Side-chain replacements in a minibinder against an Arthrobacter glutaredoxin family protein

Target, a glutaredoxin family protein from an unclassified Arthrobacter: MTGAVEVFCRTGCGKCSAVRRWLAGLGHPVRMHDVTRDPEAAKRLAELGFTTLPALLTPDGRASAGSDPRTLADQLPMLKTARTDTEPGAPR

Starting binder: DDDDDDNIEDIIEFVTGLIAMFLDENSPKYKKVAKKVISEIEKKGLTWDDAFDIAIKFIKKADDE

Predicted starting complex, target first:
């Protein structure tokens, strides 16, 4: 439950891969769920009500879909950058 | 284009949002970085991974300036 951002993706999804890399750069643990290979992941995606990929579910229970980091961070507060919080965490 | 993950418009949208996570999108620095990254993507037809790498590279370069 704690910590990992869950990313629902499909095989060959370049935008899903890019979102994964973005999240890793923010320092978030990421769990990828390939809905084309994992029926349980597909079921969870349908329960969330998303029809586009990637779909993200943060540990606080919020979910959003899309590949635009600005929009995702706006919908998913846990994905805020260091600039927003004035964190000492330099680019790294 | 709309059936391909390497749709250039989607890639540009992603990188402009990515840059905005590091640089104030109202700043001159953001505009310089975004312009350079978009130009590279359009001229070279970069994939998602290459576009990500280029965006990070220019963000770090701008931050160092």

All structures, and all judgments that binding rises, falls or holds, are computed rather than measured.

1. Q: The starting binder is the first template, meaning the best design so far. This candidate changes its Asp24 to Glu and Phe52 to Ser. Asp24 has no lasting target contact, while Phe52, in helix 3, rests against target Arg21 and Trp22. Does it gain or lose affinity? A: It loses predicted affinity, so the template stays. Glu24 remains unengaged, Ser52 hydrogen-bonds to the backbone of target Ala18, and the binder shifts, losing its salt bridge to target Lys15. Removing the aromatic ring is the likelier cause, though neither replacement is tested alone.

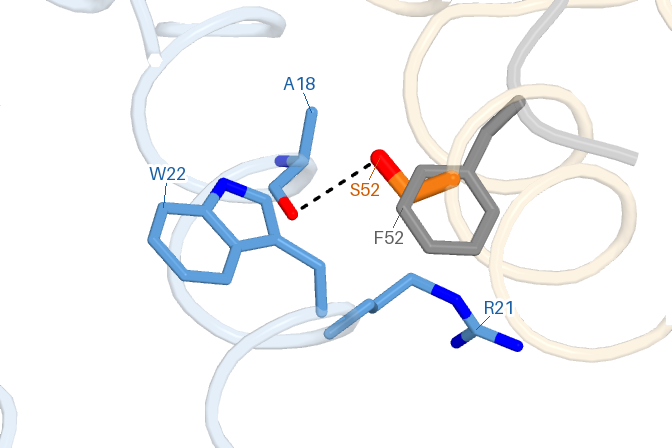
Binder Phe52 to Ser, with the old side chain in gray, the new one in orange, and target Ala18, Arg21 and Trp22 in blue. Only one of the repeated predictions is pictured each time, with dashes for its possible hydrogen bonds; a bond that most other predictions lack is treated as absent in the text.

2. Q: Binder Phe14, in helix 1, lies against target Ala18, Val19 and Pro69. Is Phe14 to Trp harmful or helpful? A: Harmful, by prediction, and it is set aside. Trp14 trades target Val19 for Trp22 and Ser67, hydrogen-bonding to the latter's backbone, while binder Asp5 and Glu13 lose contacts. Fitting the larger ring into this template may disturb its surroundings.

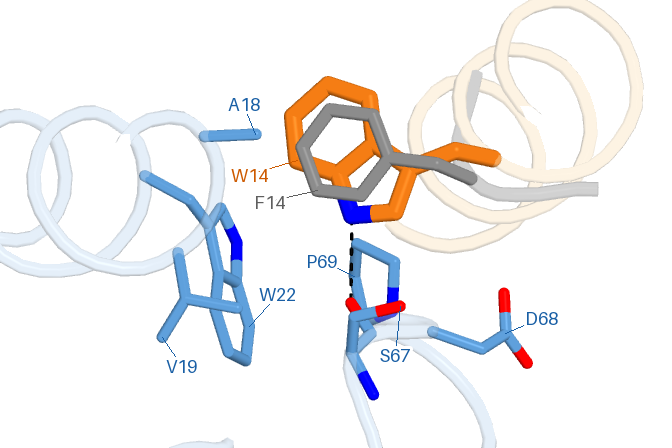
Binder Phe14 to Trp among target Ala18, Val19, Trp22, Ser67 and Pro69.

3. Q: Binder Asp5, in a loop, touches target Cys13 and hydrogen-bonds to the Gly14 backbone. Binder Phe22, in helix 1, has a backbone hydrogen bond with target Arg83. Are Asp5 to Asn and Phe22 to Leu tolerated together? A: Yes, with predicted affinity about unchanged, and the template stays. Neither new residue holds a target contact, suggesting that the old contacts contribute little.

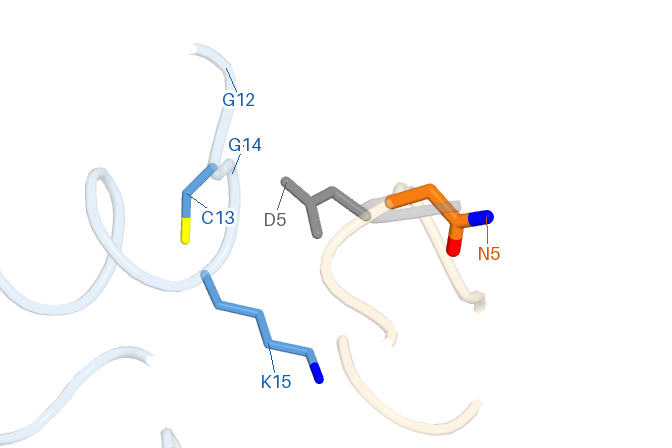
Binder Asp5 to Asn near target Gly12, Cys13, Gly14 and Lys15.

4. Q: Does Phe22 to Met, at the binder position bonded to target Arg83, raise or lower affinity? A: Neither; computed affinity is much the same, and the replacement is not kept. Met22 has no persistent partner, so that hydrogen bond again looks dispensable.

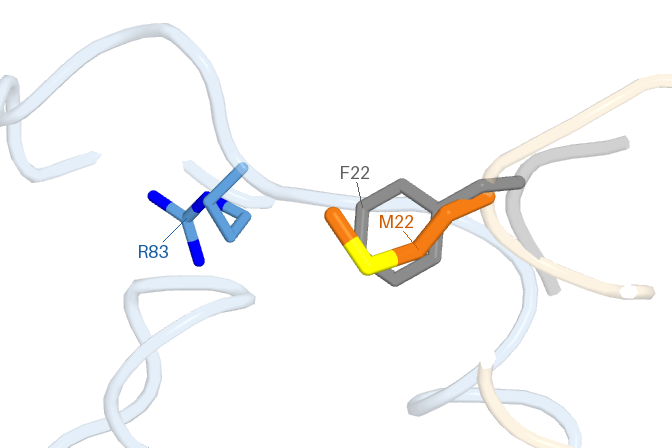
Binder Phe22 to Met with target Arg83.

5. Q: Binder Asp49, in helix 3, holds target Arg21 through a salt bridge and a backbone hydrogen bond. Is Asp49 to Glu harmful or helpful? A: Very harmful, the prediction says, so Asp49 stays. No reliable bound arrangement emerges. Since the charge is preserved, the extra methylene may misplace the carboxylate.

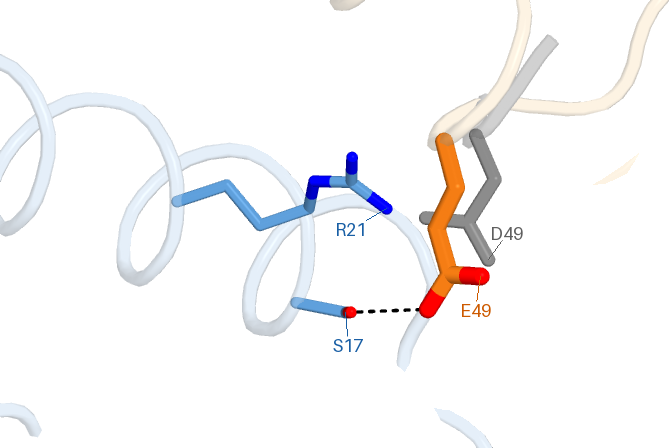
Binder Asp49 to Glu with target Ser17 and Arg21.

6. Q: Binder Trp48, in helix 3, covers target Gly14, Lys15 and Ala18. Is Trp48 to Glu tolerated without loss of affinity? A: No, predicted affinity falls sharply, and Trp48 remains. The candidate cannot be placed on the target with confidence. A small charged side chain probably cannot replace a broad ring over this patch, even with a lysine nearby.

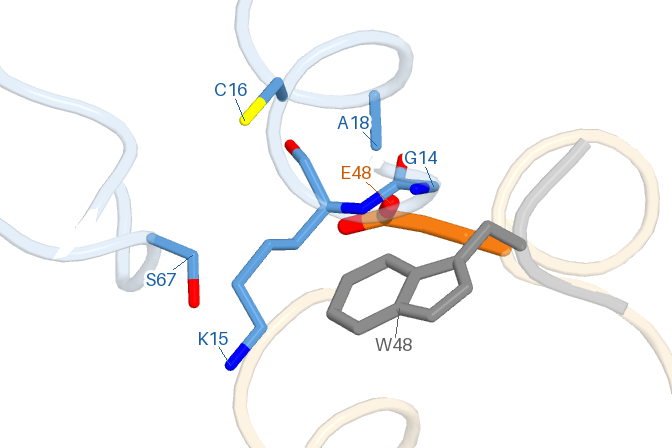
Binder Trp48 to Glu, overlaid on the template's pose, with target Gly14, Lys15 and Ala18.

7. Q: Binder Phe14 contacts target Ala18, Val19 and Pro69. Does the Phe14 to Arg candidate gain or lose affinity? A: It loses a great deal of predicted affinity and is dropped. Its position on the target is uncertain, but burying a charge among these nonpolar residues, close to target Lys15, would presumably be costly.

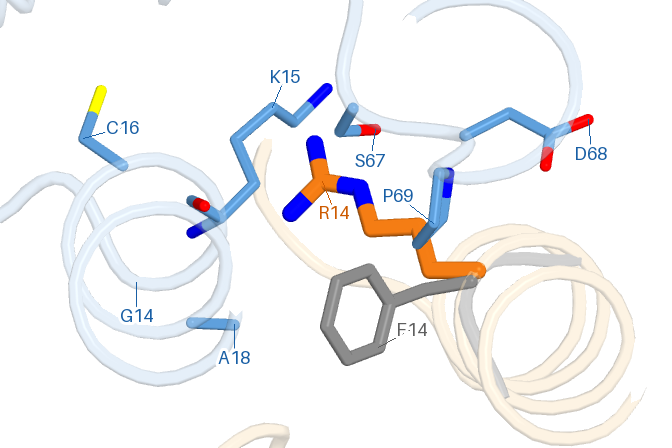
Binder Phe14 to Arg, overlaid on the template's pose, with target Lys15, Ala18, Asp68 and Pro69.

8. Q: Binder Asp63, near the end of helix 3, makes no regular contact with the target. Is Asp63 to Gln harmful or helpful? A: Helpful, by prediction, and this candidate becomes the template. Gln63 is equally unengaged, and binder Asp5 stops touching target Cys13. The contacts do not explain the gain.

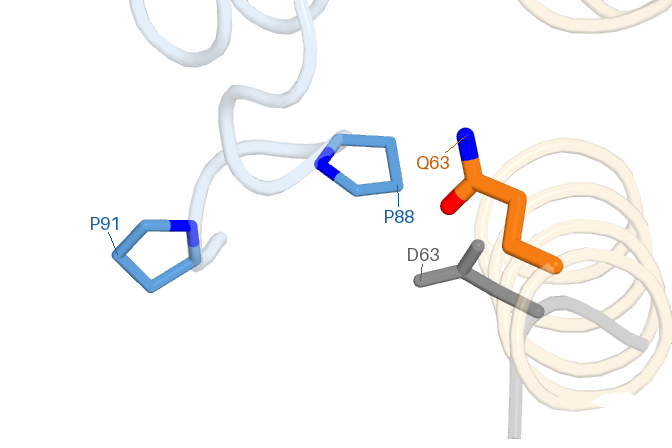
Binder Asp63 to Gln with target Pro88 and Pro91.

9. Q: Binder Glu13, in helix 1, sits against target Asp68, another acidic residue. Is Glu13 to His tolerated? A: Yes, and predicted affinity even improves, so His13 joins Gln63 in the template. It hydrogen-bonds to target Asp68, probably turning repulsion into attraction. Elsewhere, binder Phe52 reaches target Ala18 and binder Ile59 reaches target Pro88, while binder Met21 leaves target Ala73.

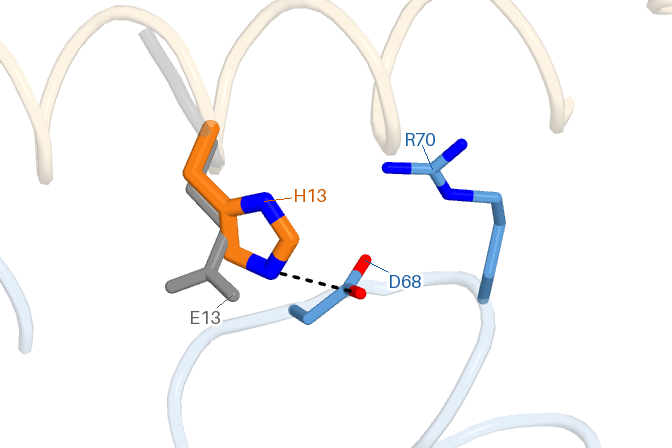
Binder Glu13 to His beside target Asp68 and Arg70.

10. Q: Binder Phe52 now nestles among target Ala18, Arg21, Trp22 and Gly89. Does Phe52 to Tyr raise or lower affinity? A: It lowers computed affinity, so Phe52 stays. Tyr52 hydrogen-bonds to the backbone of target Arg21 but leaves Ala18 and Gly89, and binder Phe22, Ile59 and Lys60 all lose target Pro88. The hydroxyl may displace that target loop.

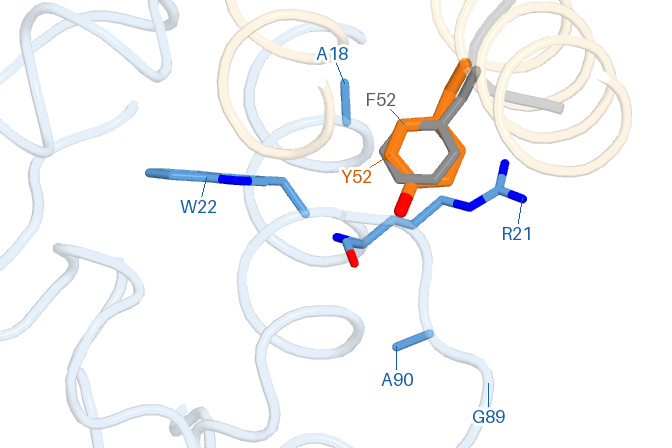
Binder Phe52 to Tyr among target Ala18, Arg21, Trp22 and Gly89.

11. Q: Binder Ala20, in helix 1, touches target Arg70. Is Ala20 to Met harmful or helpful? A: Harmful, as modelled, and it is not adopted. Met20 still touches target Arg70, but neighbouring binder Met21 exchanges that contact for target Ala73. The longer side chain may compete with its neighbour for space.

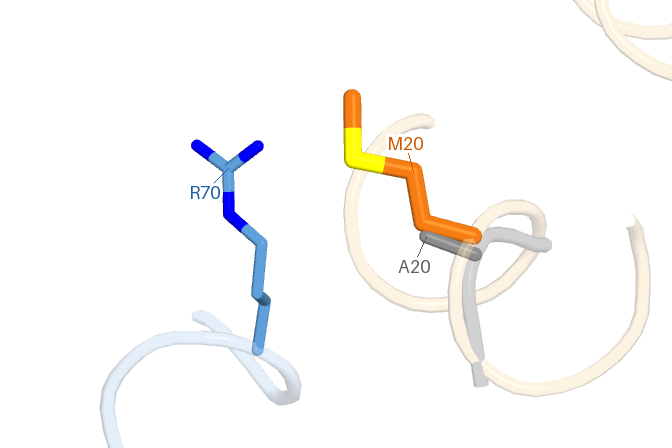
Binder Ala20 to Met beside target Arg70.

12. Q: In the current template, loop residue Asp5 has no stable target partner. Is Asp5 to Thr tolerated without loss of affinity? A: Yes, predicted affinity is about level, and the template is unchanged. Thr5 only grazes target Gly12 and Gly14, consistent with a peripheral role for this position.

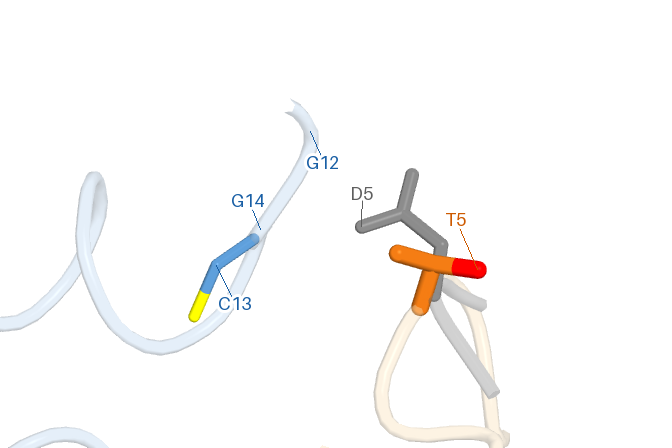
Binder Asp5 to Thr near target Gly12, Cys13 and Gly14.

13. Q: Binder Asp49 pairs with target Arg21 and now also touches Arg92. Does the Asp49 to Lys candidate gain or lose affinity? A: It loses heavily in predicted affinity and is discarded. No convincing complex is found. Lysine would be expected to repel both arginines, and with the glutamate result this suggests that both charge and length matter.

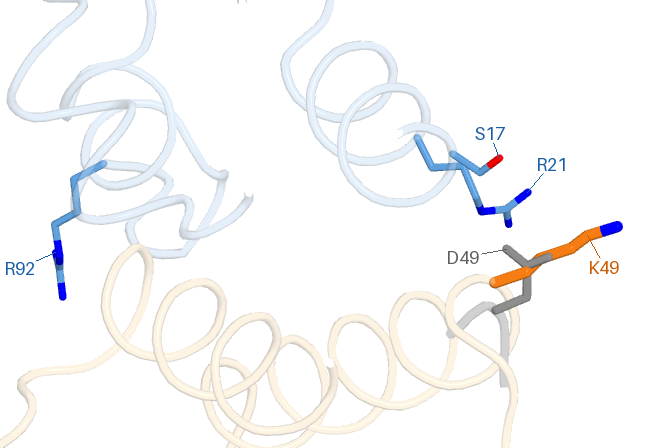
Binder Asp49 to Lys with target Ser17, Arg21 and Arg92.

14. Q: Binder Asp1, at the chain's tip, brushes target Arg10, while binder Met21, in helix 1, spans target Trp22, Pro69 and Arg70. Is combining Asp1 to Tyr with Met21 to Leu harmful or helpful? A: Very harmful, by prediction, so neither is kept. Tyr1 still only brushes target Arg10, Leu21 misses target Arg70, and binder Phe52 loses target Ala18. Branched leucine may fit less well than flexible methionine, but the two replacements' effects cannot be separated.

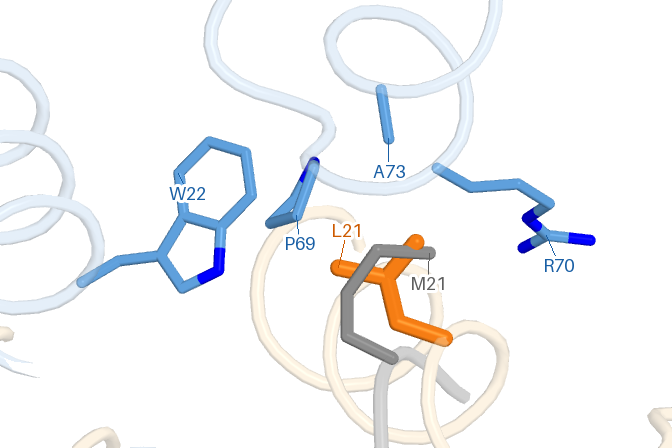
Binder Met21 to Leu among target Trp22, Pro69, Arg70 and Ala73.

15. Q: Binder Phe14 currently rests on target Ala18 and Pro69. Is Phe14 to Tyr tolerated? A: No, computed affinity drops steeply, and the template stands. Tyr14 keeps both contacts and hydrogen-bonds to the backbone of target Ala18, which binder Phe52 no longer touches. Burying the hydroxyl may cost more than the bond repays, though the contacts hardly explain so large a loss.

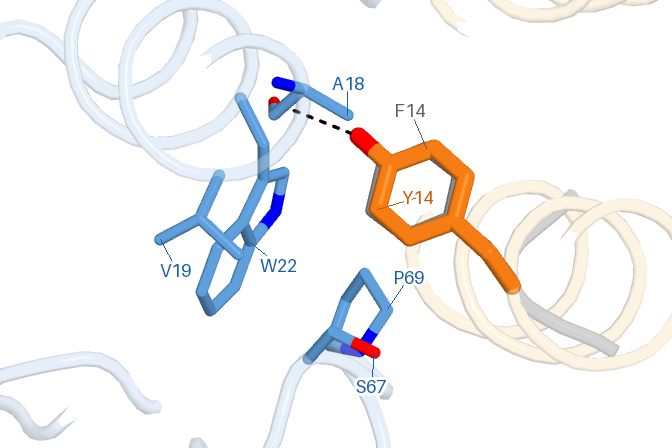
Binder Phe14 to Tyr among target Ala18, Val19, Trp22 and Pro69.

16. Q: Binder Ala20 touches target Arg70, and binder Glu25, in a loop, forms a salt bridge with it. Do Ala20 to Val and Glu25 to Gln together raise or lower affinity? A: They lower predicted affinity and are left out. Neither new residue holds the target, and the salt bridge from binder Asp10 to target Lys15 also goes. The lost charge, valine's poor fit to helices, or both could be responsible.

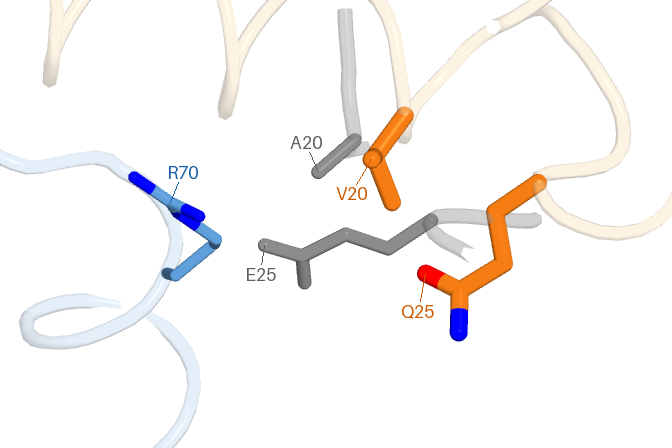
Binder Ala20 to Val and Glu25 to Gln with target Arg70.

17. Q: Binder Ile59, in helix 3, leans on target Pro88. Is Ile59 to Tyr harmful or helpful? A: Very harmful, as modelled, so Ile59 stays. Tyr59 finds no lasting partner, binder Phe22 loses target Pro88, and binder His13 parts from target Asp68. The bulky ring may alter how both helices meet the target.

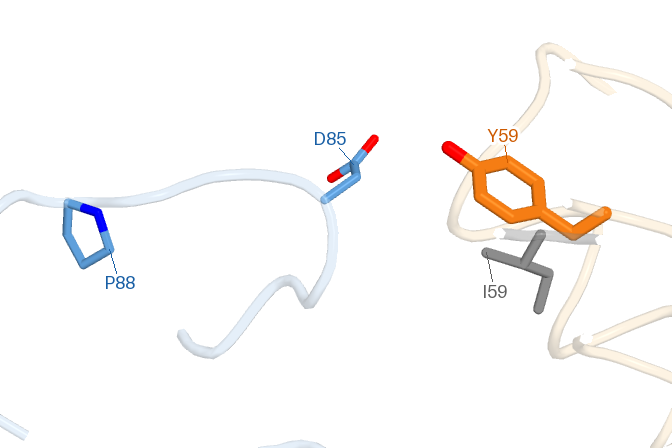
Binder Ile59 to Tyr with target Asp85 and Pro88.

18. Q: Binder Leu18, in helix 1, lies against target Trp22. Is Leu18 to Arg tolerated without loss of affinity? A: No, predicted affinity falls, and Leu18 is retained. Arg18 touches target Trp22 and Pro69, but binder Met21 loses target Pro69 and Arg70, and binder His13 loses its hydrogen bond. A long charged side chain probably crowds this nonpolar patch.

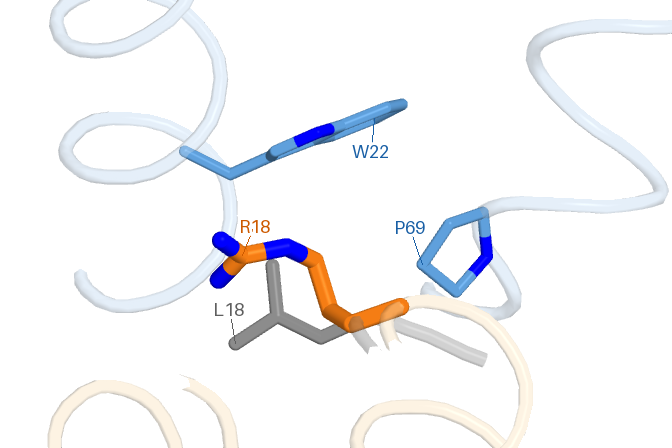
Binder Leu18 to Arg beside target Trp22 and Pro69.

19. Q: Binder Phe14 contacts target Ala18 and Pro69, while binder Gly17, a turn along helix 1, only skims target Asp68, Pro69 and Arg70. Does a candidate with Phe14 to Trp and Gly17 to Ser gain or lose affinity? A: It gains greatly in predicted affinity and becomes the template. Trp14 touches target Lys15, Ala18, Val19, Asp68 and Pro69. Binder Ser17 meets target Pro69 and hydrogen-bonds to Asp68 and the Arg70 backbone. These gains seem to outweigh losses elsewhere, including the salt bridge to target Lys15. Trp14 alone was unfavorable in candidate 2, so serine may help seat the ring. However, serine is never tested alone and the template has since acquired His13 and Gln63, so the credit belongs to the pair in this setting.

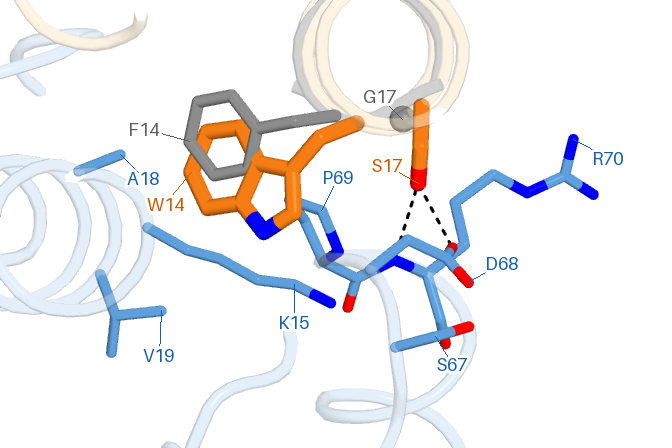
Binder Phe14 to Trp and Gly17 to Ser among target Lys15, Ala18, Val19, Asp68, Pro69 and Arg70.

Candidate 19 is the best design overall, carrying Glu13 to His, Phe14 to Trp, Gly17 to Ser and Asp63 to Gln. It is predicted to bind far better than the starting binder, and its interface is modelled with confidence.

Final binder: DDDDDDNIEDIIHWVTSLIAMFLDENSPKYKKVAKKVISEIEKKGLTWDDAFDIAIKFIKKAQDE

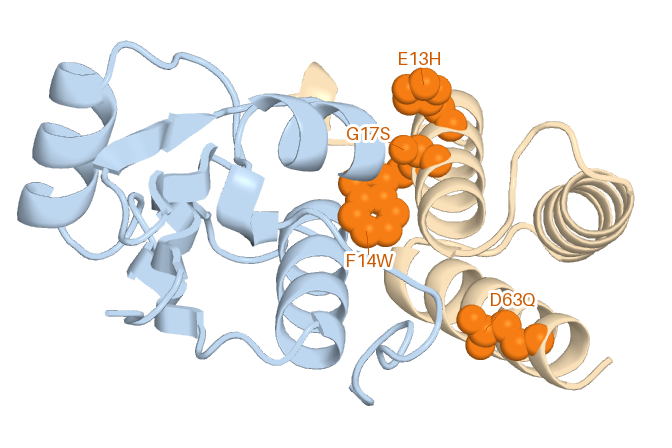
The whole final complex, with the target in pale blue, the binder in pale orange, and side chains that differ from the start as orange spheres.

On binder helix 1, the predictions favor hydrogen-bonding partners for target Asp68: histidine rather than an acid at position 13, and serine at 17 together with tryptophan at 14. They also favor nonpolar Leu18 and Met21 over the patch around target Trp22 and Pro69. Beside target Arg70, they prefer a small binder Ala20 and possibly an acidic Glu25.

On helix 3, they favor Trp48 over target Gly14 and Lys15, Phe52 against target Arg21 and Trp22, and Ile59 on target Pro88. Target Arg21 and Arg92 are met by binder Asp49, Asp50 and Asp53. Of these only Asp49 is varied, and even glutamate fails to substitute for it.

Binder positions 5 and 22 accept the replacements tried. The predictions argue against arginine at 14 or 18, glutamate at 48, lysine at 49, extra bulk at 20, and tyrosine at 14, 52 or 59. Here a new hydrogen bond appears to help where it serves the target's Asp68 region, but not where it comes at the expense of the packing around binder position 52.